# Designing an antibody interface for the sulfurtransferase TusE

A protein surface that mixes charged and nonpolar groups poses a chemical problem. A binder must strip water from the charges it covers and offer them new partners, while also fitting the hydrocarbon in between. The site studied here is such a surface: a largely helical face of the sulfurtransferase TusE from an unclassified Bacteroidota. The binder is an antibody Fv.

Target sequence: MATIELGGKVFEIDGDGFLTDPAVWNDEVATLFAKADGIEEMNDKHWAIVRIIRNNFEEKGNAPMIRMICQETGLKLREIYELFPLGPARGACRVAGLPKPDGCV

Starting design: VH: EVKLVESGGGLVKPGGSLKLSCAASGFPLNQYTISWVRQTPEKRLEWVVSITIDGDIKYLDSVKGRFTVSRDNARNILYLQMTSLRSEDTAMYFCARKYFPGSKSPNGMAVWGAGTSVTVSS VL: DVLMTQTPLSLPVSLGDQASISCRSSQTLLSSNGINFLDWFLQKPGQSPKLLIYKASNRASGVPDRFSGSGSGTDFTLKISRVEAEDLGVYYCFQTRQYPRTFGGGTKLEIK

Co-folded model of the target and the binder:
């Protein structure tokens, strides 16, 4: 069991830095994890990506395919990497409060 | 200002049709899960249909085949086309945006319209 | 389908009383990821429903701390520590664990 302190709050994480309890996630938590990745302010495109990922997780129990994110946002894959430098899995899915994804590609 | 405004309700006879509209202001409809929820005269709330962010649509079984949801992203309007209406469809119809947890921002809050009334009566 | 049973149907109170409303589901609302997919709404007279509590126990933004939600799995409770006049209306629980999404039948909080 590992922990991380962000914004004066302590979160339980796995060995890869993913939140272990998805029930504690909210938009404040997302902002804190994003800041840890160097995203000081999340813009509308960041939030569009995070909303798609979180919705898929809550509806289906897993991360969405990257093609679905690109399709629904109209963003190209490189634009997702520009927004989330750690990529869709370690960046966007982690900011969205998912456990470590098996299939976020 | 984030809001939803329903319109298109009215009085129709059984077997008739109506098309409801849900106009969104202050946010793009296609970035949220949007639902139609109805409230019967007895004040029961009943979920009718959702369109999720990825465009997946789930209907209540009793309306499947009779109701069709569609979205005009350019105008930011969600439609509910209702056909083969029955007396049991009589309700106030609300359009609702799903929340995202813990947000103080308008972009994360649940949003409901004021509703539009549908009466199906002989 | 998940049947949602609320009790009581009507809850007469005096202002300042504690109120407690129960919601029971026919199937678990707790996911394998530890999330309870149970929300509480209040509909005040002449208004649309407004979110009070999400995911069993979390207050929505702007909801006073006299409202609290608890429970897990199939049994959930909404408590109001000191009822105020603005709290009067009908309370609904709502599950999003499965389709169709289903509401409880409502609990009317009213002055006795």
């Amino acid at each position: 069991m590992a922990t991380i302190e962000l914004g004066g709050k302590v979160f339980e994480i796995d060995g890869d830095g993913f939140l272990t309890d998805p029930a504690v996630w909210n938009d404040e938590v997302a902002t804190l994890f994003a800041k840890a990745d160097g995203i000081e302010e999340m813009n509308d495109k960041h939030w569009a990506i995070v909303r798609i990922i979180r919705n898929n997780f809550e509806e289906k129990g897993n991360a969405p395919m990257i093609r679905m994110i690109c399709q629904e946002t109209g963003l190209k894959l490189r634009e997702i990497y520009e927004l989330f430098p750690l990529g869709p899995a370690r960046g966007a899915c982690r900011v969205a409060g998912l456990p470590k994804p098996d299939g976020c590609v | 200002e984030v809001k939803l405004v329903e319109s298109g309700g009215g009085l129709v006879k059984p077997g008739g049709s109506l098309k409801l509209s849900c106009a969104a202001s202050g946010f793009p409809l296609n970035q949220y899960t949007i639902s139609w929820v109805r409230q019967t005269p007895e004040k029961r709330l009943e979920w009718v249909v959702s369109i999720t962010i990825d465009g997946d649509i789930k209907y209540l079984d009793s309306v499947k085949g009779r109701f069709t949801v569609s979205r005009d992203n350019a105008r930011n309007i969600l439609y509910l086309q209702m056909t083969s209406l029955r007396s049991e469809d009589t309700a106030m119809y609300f359009c609702a945006r799903k929340y995202f947890p813990g947000s103080k921002s308008p972009n994360g809050m649940a949003v409901w319209g004021a509703g539009t009334s549908v009466t199906v009566s002989s | 389908d998940v049947l949602m049973t609320q009790t009581p149907l009507s809850l007469p109170v005096s202002l300042g009383d504690q109120a407690s409303i129960s919601c029971r589901s026919s199937q678990t609302l707790l996911s394998s990821n530890g999330i309870n997919f149970l929300d509480w709404f209040l509909q005040k007279p002449g208004q649309s429903p407004k979110l009070l509590i999400y995911k069993a126990s979390n207050r929505a933004s702007g909801v006073p701390d006299r409202f609290s939600g608890s429970g897990s799995g199939t049994d959930f409770t909404l408590k109001i520590s000191r009822v105020e006049a603005e709290d009067l209306g009908v309370y609904y629980c709502f599950q999003t664990r499965q389709y169709p999404r289903t509401f409880g039948g409502g609990t009317k909080l009213e002055i006795k």

Binder residues carry the prefix H: for the heavy chain or L: for the light chain, and target residues have no prefix. Numbering runs sequentially along each chain, without an antibody numbering scheme. Nothing here is measured in a lab: the structures come from a prediction model, and each effect is judged by how that model rates the interface. Every trial modifies the running best, initially the starting design, and is compared with it.

## The light-chain loops

Trial 1 makes two replacements in CDR-L1, L:I35F+L:F37W. L:I35 rests against the target's P22 and A23, and L:F37 lies against E58. The pair is predicted to be very harmful and is dropped. The model cannot place this variant on the target with confidence, so there are no reliable new contacts to read. Both side chains grow, which suggests crowding, but either one could be responsible.

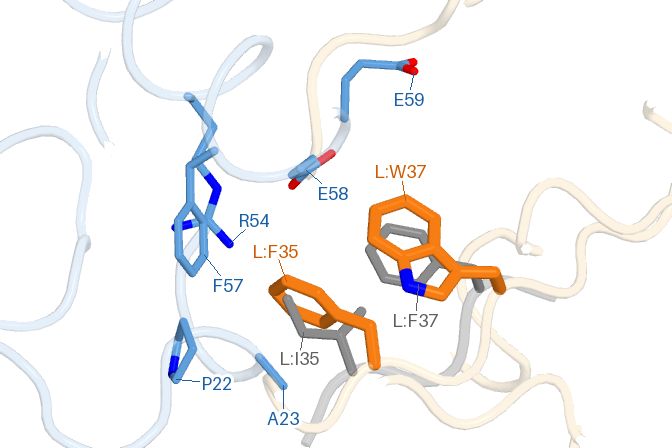
L:I35F+L:F37W near P22, A23, F57 and E58, with old side chains in gray, new ones in orange and target residues in blue. The close-ups each come from a single predicted structure, whose polar contacts are dashed; some don't hold up in repeat predictions, and the text doesn't count them.

Trial 2 is L:R101K in CDR-L3, where the arginine forms a salt bridge with E59. The variant is predicted to bind far more weakly. The lysine only grazes E59, and the hydrogen bond from H:T33 to N55 and the contact of L:I35 with P22 disappear. Arginine is longer than lysine and can donate several hydrogen bonds from one flat group, so reach and geometry probably matter as much as charge. L:R101 stays.

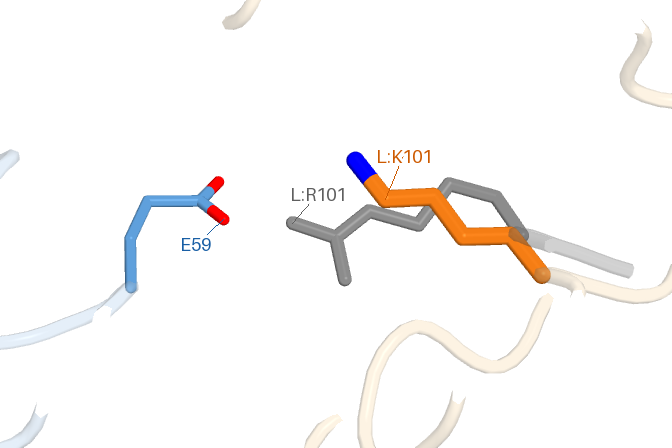
L:R101K beside the target's E59.

## The heavy chain at D27, R51, E59 and K60

Trial 3 combines H:Y32D+H:S103A. The tyrosine, in CDR-H1, lies against R51, while the serine, in CDR-H3, hydrogen bonds to D27. This design scores far below the running best and is discarded. Both new residues make only marginal contact with those partners, and H:T33 and H:I53 lose touch with N55. Aspartate is apparently too short to pair with R51, and alanine has no hydroxyl to offer D27. The trial cannot separate the two costs.

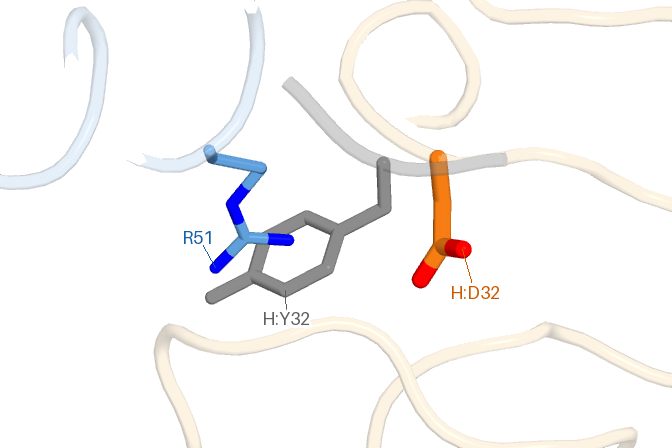
The H:Y32D replacement with the target's R51.

In trial 4, H:D54E lengthens a CDR-H2 residue that forms a salt bridge with K60 and touches M68. The model predicts worse binding, so the aspartate is kept. Glutamate preserves both contacts, and H:D56 even gains a salt bridge to K60. The contacts do not explain the decline, although a longer, more flexible side chain may cost more to hold in place.

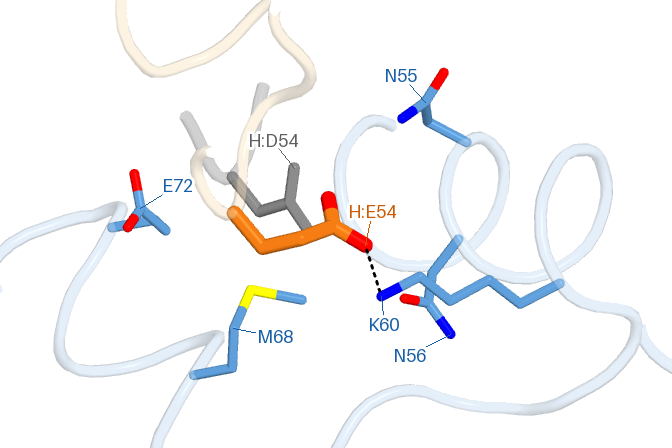
H:D54E among N55, N56, K60, M68 and E72.

Trial 5 tests H:T52L, also in CDR-H2, where threonine sits against E59. The variant is predicted to bind more tightly and becomes the running best. Leucine keeps the E59 contact, and its neighbors gain partners: H:N30 hydrogen bonds to E72, H:I53 reaches M68, and H:D56 forms a salt bridge with K60. Glutamate has a hydrocarbon stem beneath its charged tip. Leucine may cover that stem better and help seat the surrounding loop.

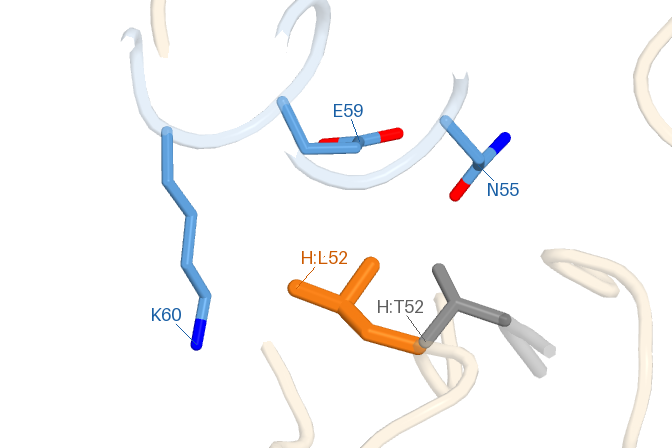
H:T52L with N55, E59 and K60.

Trial 6, H:F100E, replaces a CDR-H3 ring that lies against R51, R54 and N55. By the model, the result is less likely to bind, and H:F100 remains. Despite the two arginines, the glutamate finds no lasting partner. H:Y99 takes up contact with R51, but H:K98 loses its salt bridge to E58 and H:P101 leaves W25. A broad ring can rest along arginine side chains, and that surface seems more useful here than an opposite charge.

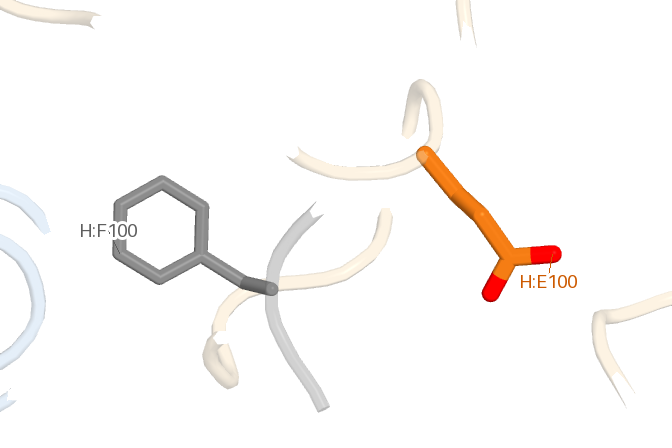
H:F100E with the old binder overlaid on the new pose and no target residue near enough to be drawn.

## The CDR-H2 edge

Trial 7 is H:D56V, at the aspartate now paired with K60. It scores below the running best and is not kept. Valine makes no consistent contact with the target, and the other contacts hold. The missing salt bridge is the simplest explanation.

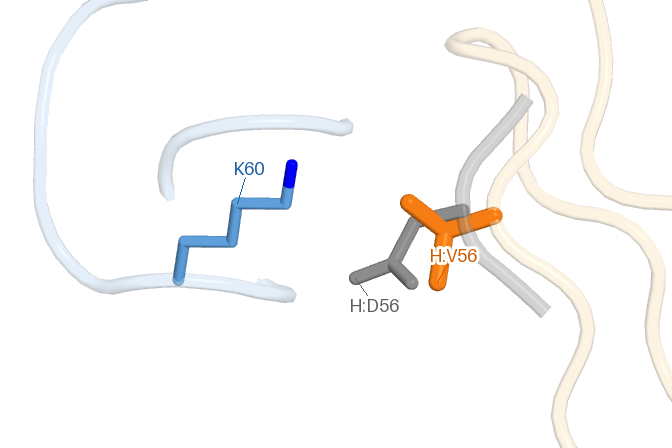
H:D56V near the target's K60.

Trial 8 returns to the leucine lying against E59, with H:L52F. Predicted binding is far worse. The ring contacts K60 instead of E59, while H:T33 and H:F100 lose N55 and L:N33 loses F57. H:F100 and H:P101 make new contacts elsewhere, evidently without compensating. Threonine, leucine and phenylalanine together suggest a space of limited size, which leucine fills and a rigid ring overfills. The leucine stays.

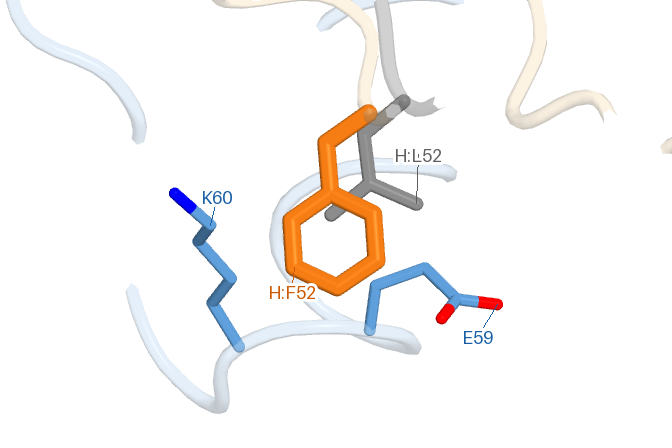
H:L52F beside E59 and K60.

In trial 9, H:D56S puts a small polar residue in place of the aspartate that pairs with K60. The replacement is predicted to be harmful and is rejected. Serine does not engage the target, and several contacts fade, including H:I53 with M68 and H:N30 with the E72 backbone. Since neither valine nor serine substitutes for aspartate, the useful feature is probably its negative charge.

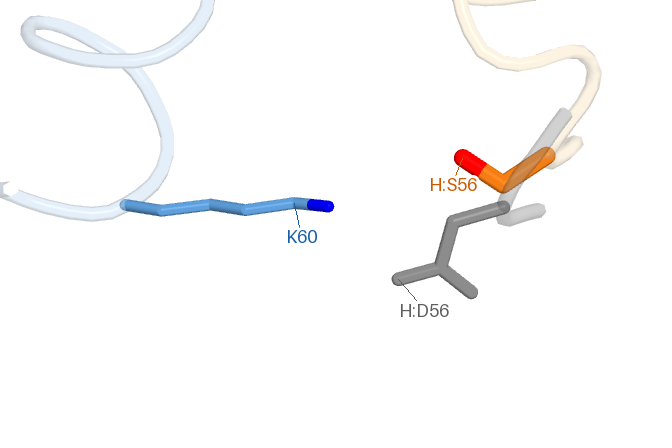
H:D56S near the target's K60.

## CDR-H3 and CDR-H1

Trial 10 makes H:K104R in CDR-H3. The lysine has a backbone hydrogen bond with D27 and a salt bridge with E28. The variant scores about level with the running best, which is left unchanged. Arginine only brushes D27 and does not keep the salt bridge, while H:F100 trades N55 for W25 and W47. Either the lysine's contacts contribute little or the rearrangement offsets their loss.

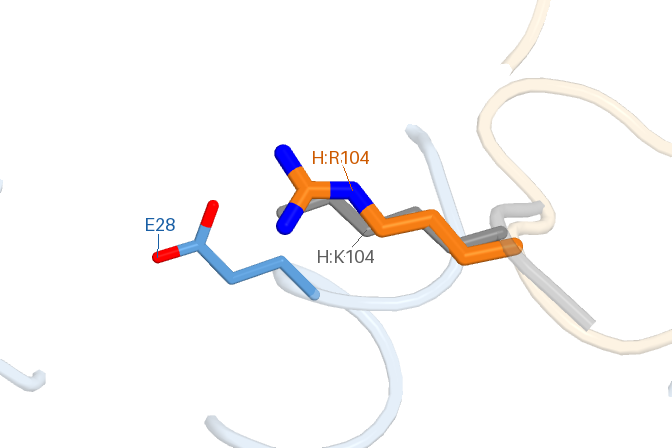
H:K104R with the target's E28.

Trial 11 pairs H:I34M+H:G102K. H:I34, in CDR-H1, has no regular contact with the target, and H:G102, in CDR-H3, only skims N26 and D27. This design is predicted to bind better, and both replacements enter the running best. The methionine also stays clear of the target, but the lysine lies against W47, and H:F100 again trades N55 for W25 and W47.

Lysine's long hydrocarbon chain suits a tryptophan ring, so this is a plausible source of the gain. However, methionine could be adjusting the loops from within, and neither replacement is tested alone. The shift of H:F100 is not a sufficient explanation, since it also occurs in trial 10.

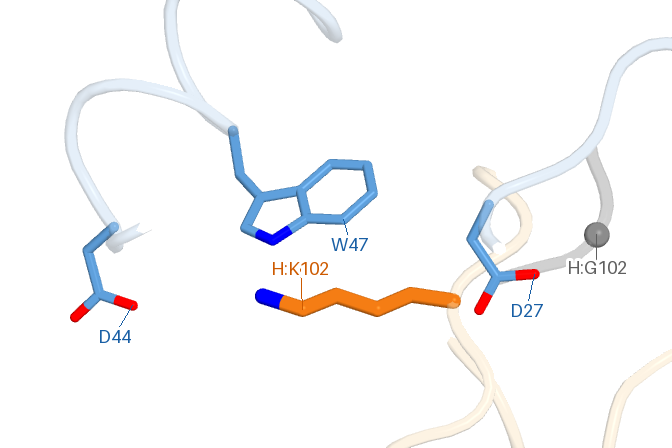
H:G102K near D27, D44 and W47, with the old binder overlaid on the new pose.

Trial 12 is H:N107Y, at a CDR-H3 position with no persistent target contact. It is predicted to be harmless but no help, and is not carried forward. The tyrosine does not engage the target either, so its added surface presumably goes unused.

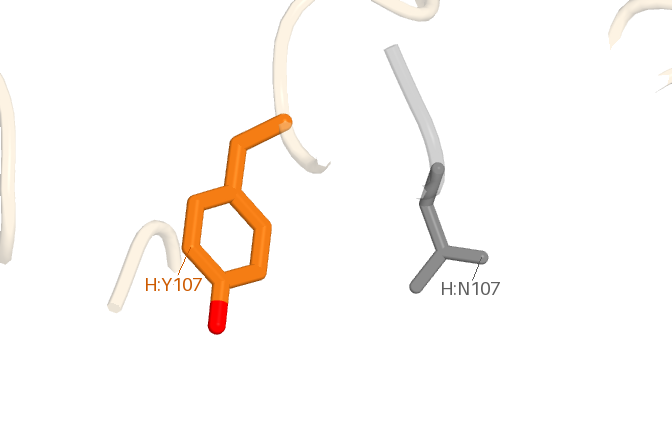
H:N107Y with the old binder overlaid on the new pose and no target residue within drawing range.

Trial 13 joins H:Y32M+L:G34N. In the running best, H:Y32 both lies against R51 and hydrogen bonds to it, while L:G34 in CDR-L1 is just within reach of A23. Predicted binding is about the same, and neither replacement is adopted. Methionine still covers R51 but lacks the hydrogen bond, and the asparagine only brushes D21 and A23. H:Q31 gains contact with A48 and I52, whereas H:K102 loses W47 and H:K98 loses its salt bridge to E59. Covering R51 may matter more than the tyrosine hydroxyl, though other changes could be masking a cost.

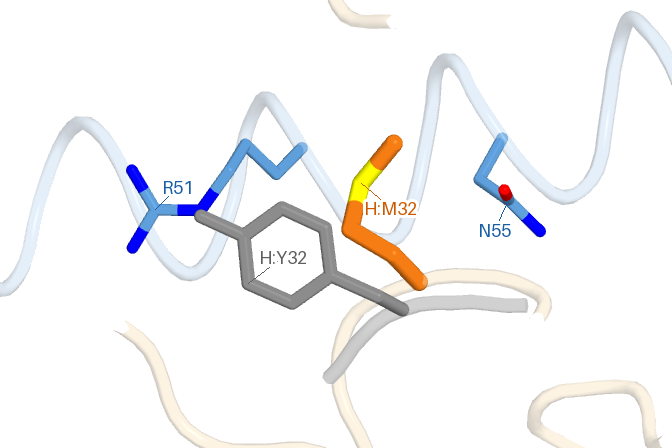
The H:Y32M replacement beside R51 and N55.

## The heavy chain along the R51–E59 helix

Trial 14 introduces H:K98P at the base of CDR-H3. This lysine hydrogen bonds to N55 and forms salt bridges with both E58 and E59. The variant is far less likely to bind, by the model, and is dropped. No trustworthy arrangement of the complex emerges. Proline removes the charge and also restricts the backbone, so both the lost pairings and a distorted loop are likely contributors.

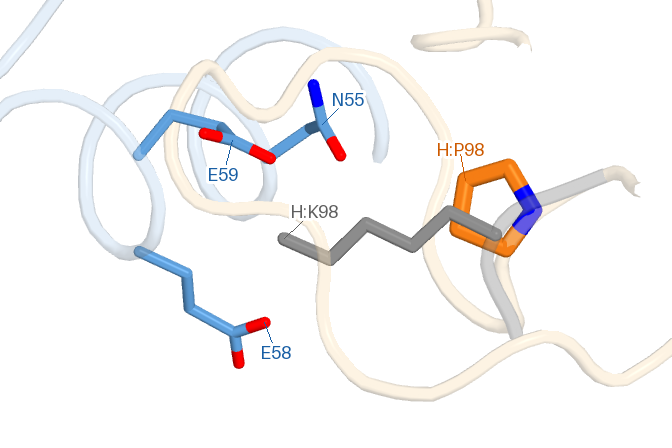
H:K98P near N55, E58 and E59, with the variant overlaid on the earlier design's pose.

Trial 15 is H:I53N in CDR-H2, where isoleucine nestles among I52, N55, M68 and E72. It scores far below the running best, so the isoleucine is retained. Asparagine makes hydrogen bonds to N55 and E72 but gives up I52 and M68. H:N30 and H:Q31 also each lose a hydrogen bond to E72. The new polar contacts probably do little more than replace bonds to water, while the burial of nonpolar surface is lost.

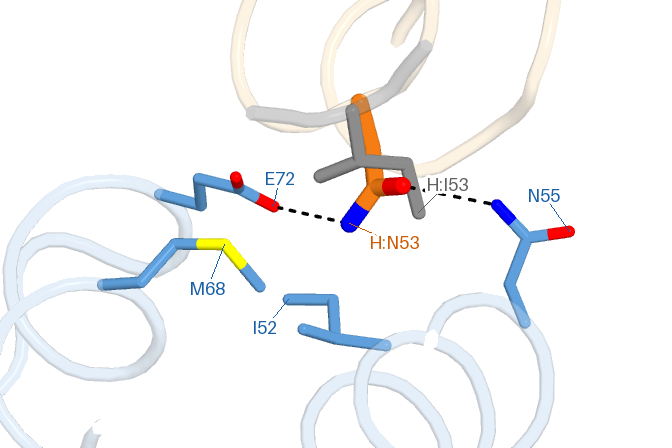
H:I53N among I52, N55, M68 and E72.

Trial 16, H:Y32R, changes the tyrosine that covers R51 and hydrogen bonds to it. The variant is predicted to bind much more weakly and is not kept. The new arginine still touches R51, bringing two positive charges together. L:K55 also ends up close to R54, and H:Q31 loses its hydrogen bonds to R51 and the E72 backbone. Repulsion is the likely cause, consistent with neutral methionine being tolerated in trial 13.

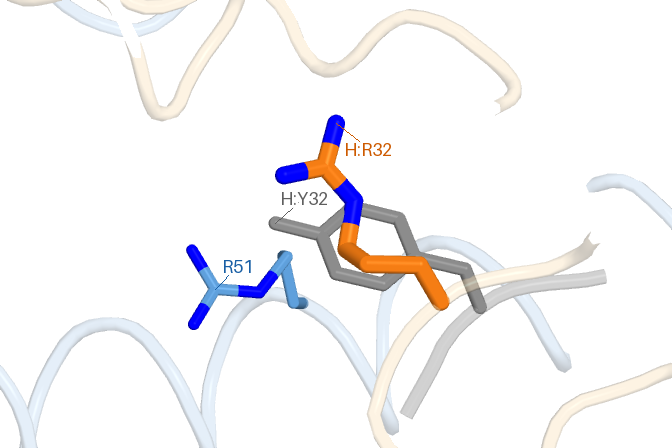
H:Y32R beside the target's R51.

## The whole interface

The overall best is the design from trial 11, carrying H:I34M+H:T52L+H:G102K and an unchanged light chain. It is predicted to bind far better than the starting design, and the model is confident in its interface.

Final design: VH: EVKLVESGGGLVKPGGSLKLSCAASGFPLNQYTMSWVRQTPEKRLEWVVSILIDGDIKYLDSVKGRFTVSRDNARNILYLQMTSLRSEDTAMYFCARKYFPKSKSPNGMAVWGAGTSVTVSS VL: DVLMTQTPLSLPVSLGDQASISCRSSQTLLSSNGINFLDWFLQKPGQSPKLLIYKASNRASGVPDRFSGSGSGTDFTLKISRVEAEDLGVYYCFQTRQYPRTFGGGTKLEIK

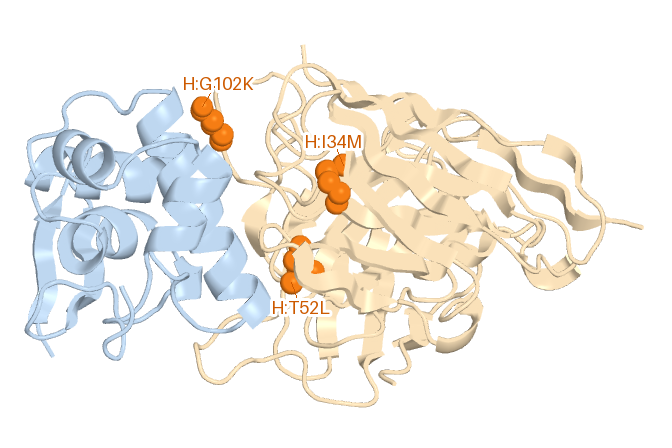
The final complex, with the target in pale blue, the binder in pale orange and side chains that differ from the start as orange spheres.

The predictions favor a binder that pairs precisely with the charges at E58, E59 and K60. The two glutamates are met by H:K98 and L:R101, with arginine preferred over lysine at the latter, and L:K55 adds an untested salt bridge to E58. K60 is best served by aspartates at H:54 and H:56.

Around these pairs, the model prefers closely fitted nonpolar surface: leucine at H:52 against E59, isoleucine at H:53 against I52 and M68, and phenylalanine at H:100 against W25, W47, R51 and R54. R51 also favors a sizable neutral residue at H:32. Lysine at H:102 appears to suit W47, although its benefit cannot be separated from that of H:I34M.

The changes to avoid, by these predictions, are a positive charge at H:32, proline at H:98, a ring at H:52, and enlarging L:35 and L:37 together. The same goes for trading the hydrocarbon at H:53 or H:100 for a polar group, even when a possible partner lies close by.